The target is the Holliday junction nuclease RuvC from unclassified Caudoviricetes.

Target sequence: MNRGLYRSLGLDPGSRNLGYGVLDIDLVQAMKDKFQTEVKHMESVLVDQIVRKYETRWFGRTERQRRLKSCGLFAQGLVEHFDPDCVVIEDAYLNRRQPTSYRSLSEGIIYLVEAIREVDETIPIYIIEAMRAKKAVGAKPKRGDDQKKIVKEAILNNKEIILPEDFLRKSEHAMDAVALSHFGCVEWWEENGCFYSTQ

Starting nanobody sequence, numbered sequentially: QVQLQESGGGLVQAGGSLRLSCAASGSLSGFSYVGWYRQAPGKEREQVAGIFKYGSTLYADSVKGRFTISRDNDTVYLQMNSLKPEDTAVYYCAAQDFNIFDFDDDDDYWGQGTQVTVSS

All structures and outcomes here are computed predictions rather than measurements, and real binding may differ.

## Ile100→Met

What happens when Ile100→Met puts a flexible, unbranched side chain in the binder's CDR3 loop?

Result: The variant is predicted to bind worse. Methionine keeps isoleucine's contacts with target Phe74, Gly77 and Leu78 but loses His81, and binder Gln96 stops packing against target Arg57. Compact, branched isoleucine may fit this helical surface better.

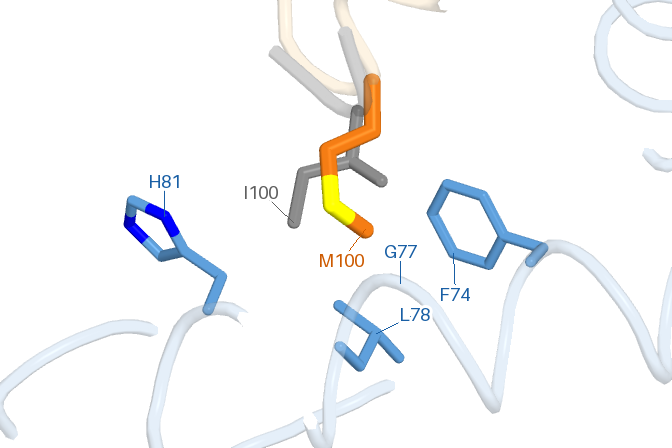
Ile100→Met beside target Phe74, Gly77, Leu78 and His81, with the old side chain gray, the new one orange and target residues blue. Dashes in these pictures mark polar contacts in a single prediction; the text follows the consensus of the predictions, so the two can differ.

## Phe103→Leu

How does CDR3 respond when Phe103→Leu trades a ring for a smaller hydrophobic group?

Result: The change is expected to enhance affinity and joins the baseline. Leucine gives up target Val45 but still touches Gln49, Ile50, Lys53 and Phe74. The backbone of binder Asp105 gains a hydrogen bond to target Lys53, suggesting that the smaller residue lets the loop settle more favorably.

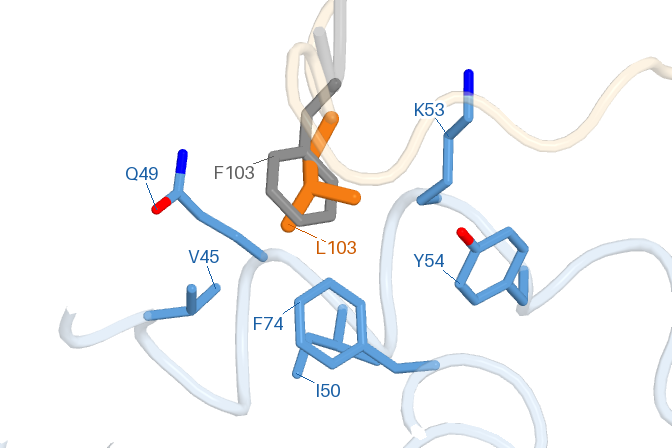
Phe103→Leu among target Val45, Gln49, Ile50, Lys53 and Phe74.

## Phe101→Ser

What follows from Phe101→Ser, which makes another CDR3 aromatic small and polar?

Result: This is predicted to destabilize the complex greatly. Phenylalanine lies against target His81 and Phe82, and serine has no ring to offer them. Losing that packing is a plausible cause, but the variant cannot be placed reliably, so its contacts are unknown.

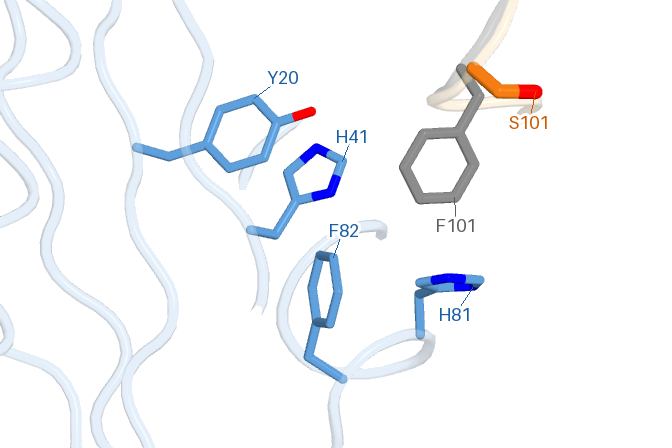
Phe101→Ser with target Tyr20, His41, His81 and Phe82.

## Tyr54→Lys

Does a positive charge in the binder's CDR2, from Tyr54→Lys, help or hurt?

Result: Affinity is expected to fall. Tyrosine touches target Gln76, Glu80, Glu118 and Val119 and hydrogen-bonds to Glu80. Lysine engages only Glu80, without a salt bridge. The binder also shifts, gaining framework contacts while its Phe52 leaves target Arg57 and Trp58. A broad ring seems to suit this acidic patch better than an opposite charge.

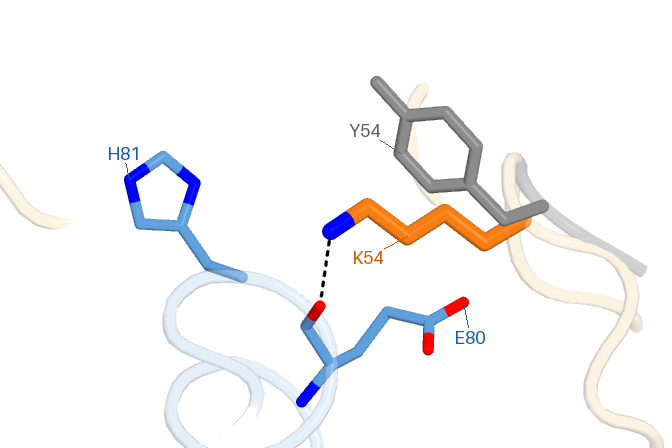
Tyr54→Lys near target Glu80 and His81, with the old binder overlaid on the new pose.

## Gln96→Asp

What does a short acidic side chain do in CDR3, as in Gln96→Asp?

Result: Predicted binding is about the same, and the baseline keeps glutamine. Its hydrogen bond to target Arg57 gives way to salt bridges with Lys53 and Arg57, while packing against Arg57 persists. The cost of stripping water from the charges may offset their attraction.

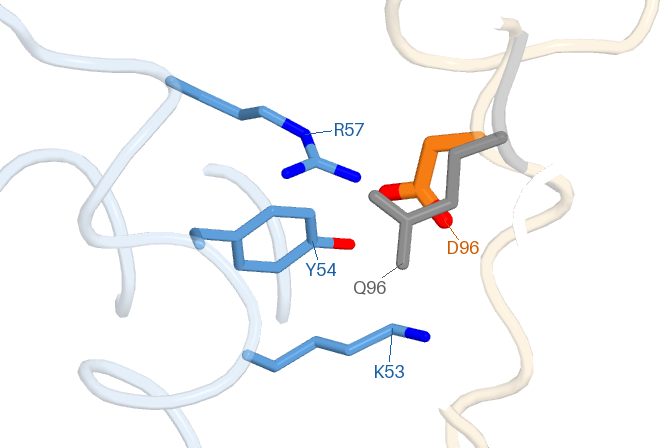
Gln96→Asp beside target Lys53, Tyr54 and Arg57.

## Tyr33→Ala

What if Tyr33→Ala trims a CDR1 side chain to a methyl group?

Result: The trimmed variant is predicted to bind worse. Tyrosine rests against target Arg57, whereas alanine makes no consistent contact with the target. Aromatic rings pair well with arginine's flat, charged end, which may be why this contact matters.

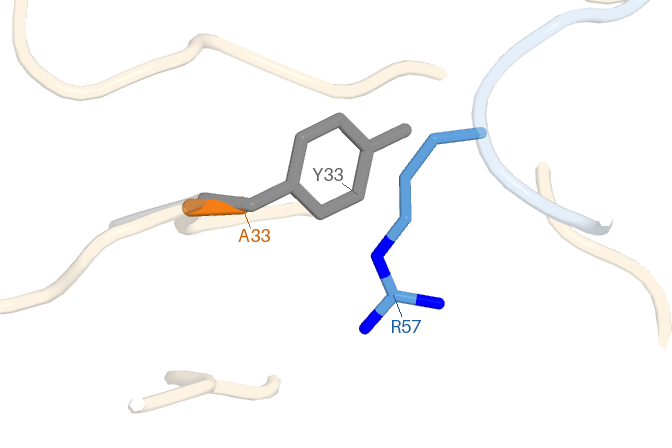
Tyr33→Ala next to target Arg57.

## Asp104→Pro

How does the binder fare when Asp104→Pro stiffens CDR3 and removes a charge?

Result: The change is expected to reduce affinity. Aspartate only grazes target Gln49. Proline finds target Arg52, but neighboring binder Leu103 loses its contact with Gln49. Proline's restricted backbone may hold the loop in a less suitable shape.

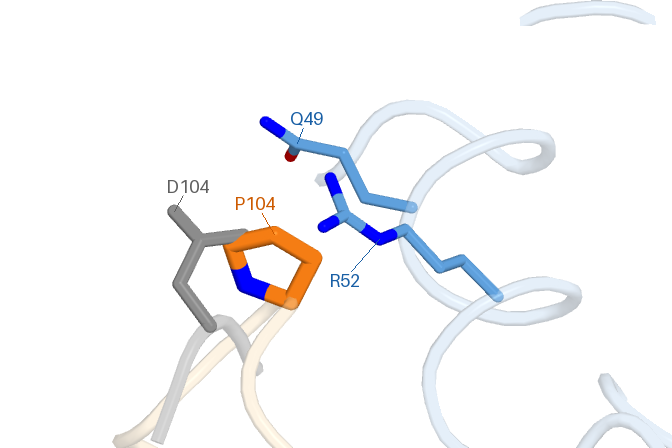
Asp104→Pro with target Gln49 and Arg52.

## Ile100→Trp

What comes of placing a large aromatic in CDR3 with Ile100→Trp?

Result: The variant is predicted to bind far worse. No dependable bound arrangement emerges to compare with isoleucine's fit against target Phe74, Gly77, Leu78 and His81. Tryptophan may be too bulky, and together with methionine it suggests that this site needs a particular shape as well as hydrophobicity.

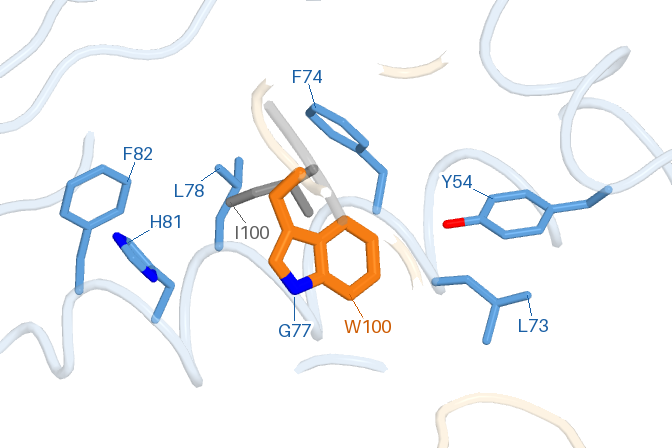
Ile100→Trp amid target Phe74, Gly77, Leu78, His81 and nearby residues.

## Gln96→Glu

How does Gln96→Glu, which keeps this CDR3 residue's length but adds a charge, compare with the baseline?

Result: It is predicted to destabilize the complex. Like aspartate, glutamate forms salt bridges with target Lys53 and Arg57, but it lacks the packing against Arg57 that glutamine and aspartate share. That loss may tip the balance. With neither acid do the salt bridges bring a predicted gain.

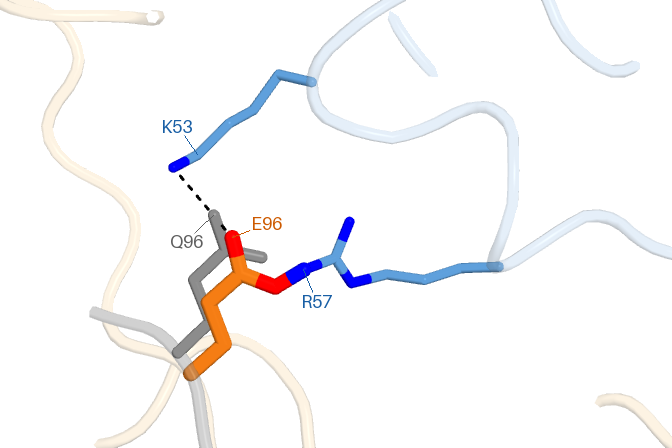
Gln96→Glu beside target Lys53 and Arg57.

## Leu58→Asp

What happens when Leu58→Asp replaces a hydrophobic CDR2 residue with an acid?

Result: The variant is predicted to bind better and becomes the baseline. Leucine touches target Trp58 and Phe59. Aspartate loses Trp58 but stays against Phe59, hydrogen-bonds to its backbone and forms a salt bridge with target Arg61. Ala60 in the binder's framework also comes against Phe59. This target loop appears to reward a partner for both its backbone and its charge.

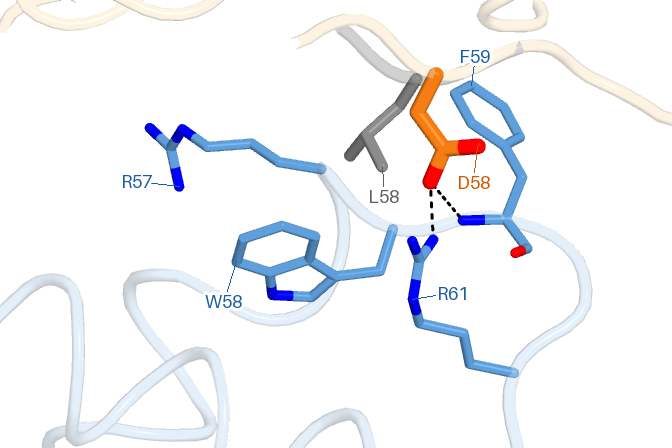
Leu58→Asp alongside target Arg57, Trp58, Phe59 and Arg61.

## Phe98→Trp

Does enlarging a CDR3 ring through Phe98→Trp make a difference?

Result: The change is predicted to stabilize the complex and is carried forward. In the baseline, phenylalanine contacts target Tyr54 and Arg57. Tryptophan keeps both and adds target Lys53 and Leu73, so its wider ring probably covers this helical surface more fully.

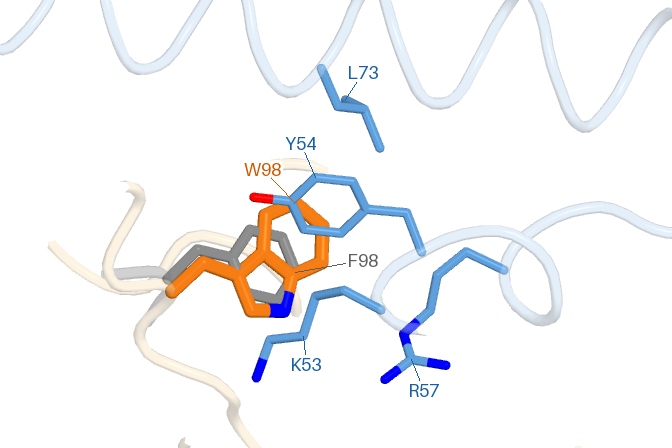
Phe98→Trp among target Lys53, Tyr54, Arg57 and Leu73.

## Tyr54→Phe

What is the effect of Tyr54→Phe, which removes a hydroxyl from the binder's CDR2?

Result: Expected affinity is essentially unchanged, so tyrosine stays. Phenylalanine loses the hydrogen bond to target Glu80 and the contact with Gln76, yet still lies against Glu80, Glu118 and Val119. Binder Ser56 gains a hydrogen bond to Glu118, which may compensate. Alongside the lysine variant, this suggests that the ring matters more than the hydroxyl.

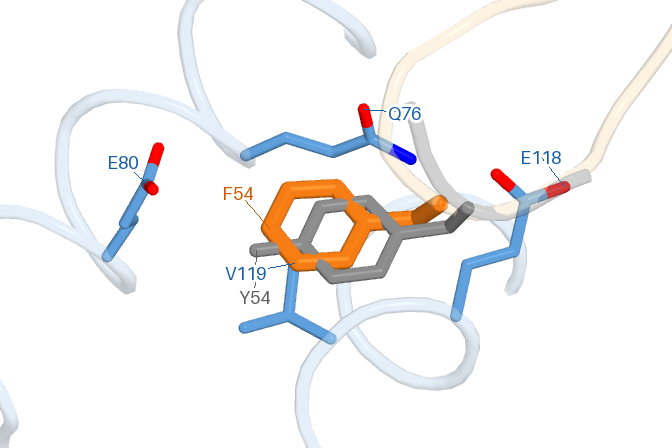
Tyr54→Phe with target Gln76, Glu80, Glu118 and Val119.

## Leu103→Val

What if Leu103→Val shortens this CDR3 side chain further?

Result: The shorter residue is expected to reduce affinity. Valine keeps target Lys53 but loses Gln49, Ile50 and Phe74. Binder Asp106 gains a salt bridge to that lysine, while Asp105 loses its backbone hydrogen bond to it. Leucine seems the best size of those tried, with valine too short to span the site.

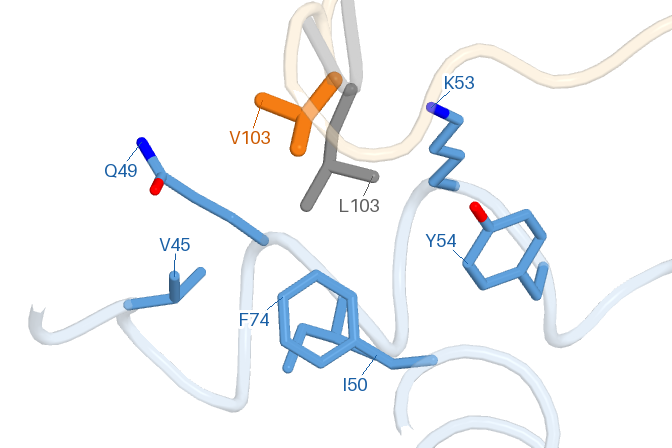
Leu103→Val near target Val45, Gln49, Ile50, Lys53 and Phe74.

## Asp58→Asn

How does CDR2 take Asp58→Asn, which keeps the shape but removes the charge?

Result: The neutral variant is predicted to bind worse. Asparagine still touches target Phe59, but the salt bridge with Arg61 becomes a hydrogen bond, and the bond to the target backbone moves from Phe59 to Arg57. Binder Ala60 also loses Phe59. The charge therefore seems to be part of aspartate's advantage.

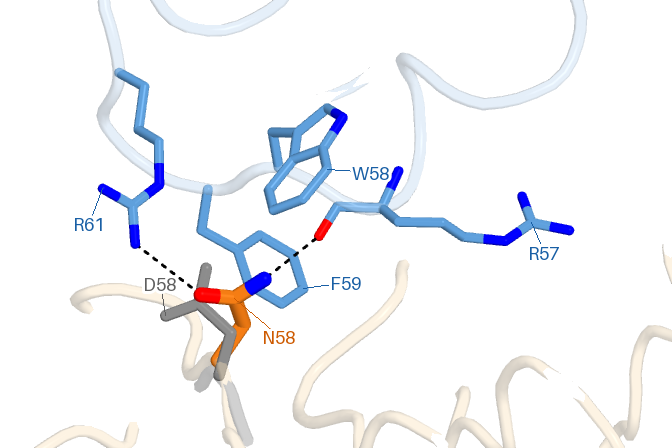
Asp58→Asn alongside target Arg57, Trp58, Phe59 and Arg61.

## Ser56→Tyr

What does Ser56→Tyr do by giving a small CDR2 residue an aromatic ring?

Result: The change is predicted to destabilize the complex. Serine makes only marginal contact with target Glu118, whereas tyrosine meets target Trp58 and Lys69 and hydrogen-bonds to Arg61. These added contacts do not explain the outcome.

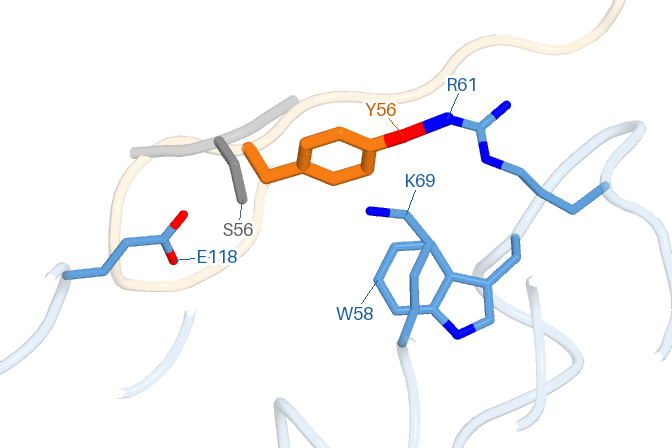
Ser56→Tyr with target Trp58, Arg61, Lys69 and Glu118.

## What this target wants from a binder

The best design combines Phe103→Leu, Leu58→Asp and Phe98→Trp. It is predicted to bind far better than the starting nanobody, with moderate confidence in the modelled interface.

Final sequence: QVQLQESGGGLVQAGGSLRLSCAASGSLSGFSYVGWYRQAPGKEREQVAGIFKYGSTDYADSVKGRFTISRDNDTVYLQMNSLKPEDTAVYYCAAQDWNIFDLDDDDDYWGQGTQVTVSS

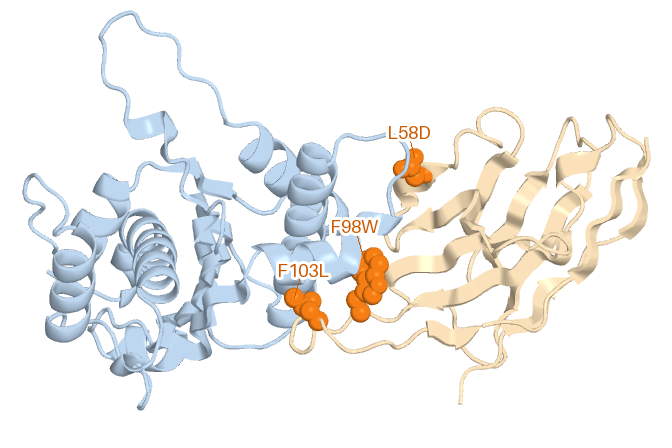
The final complex, with the target pale blue, the binder pale orange and the changed side chains Asp58, Trp98 and Leu103 as orange spheres.

The predictions favor a CDR3 that lays hydrophobic side chains of well-matched size against the target's helices. That means a broad tryptophan at binder position 98 for target Lys53, Tyr54, Arg57 and Leu73, and a compact isoleucine at 100 for Phe74, Gly77 and Leu78. Phenylalanine at 101 meets target His81 and Phe82, and a medium-sized leucine at 103 reaches Ile50 and Phe74.

Elsewhere on the binder, they favor an aromatic ring at 54 against target Glu80, Glu118 and Val119, and aspartate at 58 for target Arg61 and the Phe59 backbone. Target Arg57 is served by tyrosine at binder position 33 and by glutamine or aspartate at 96.

They argue against stripping the rings from binder positions 33, 54 and 101, putting methionine or tryptophan at 100, shrinking 103 to valine or neutralizing 58. Glutamate at 96, proline at 104 and tyrosine at 56 are also best avoided: each makes new contacts yet is expected to reduce affinity.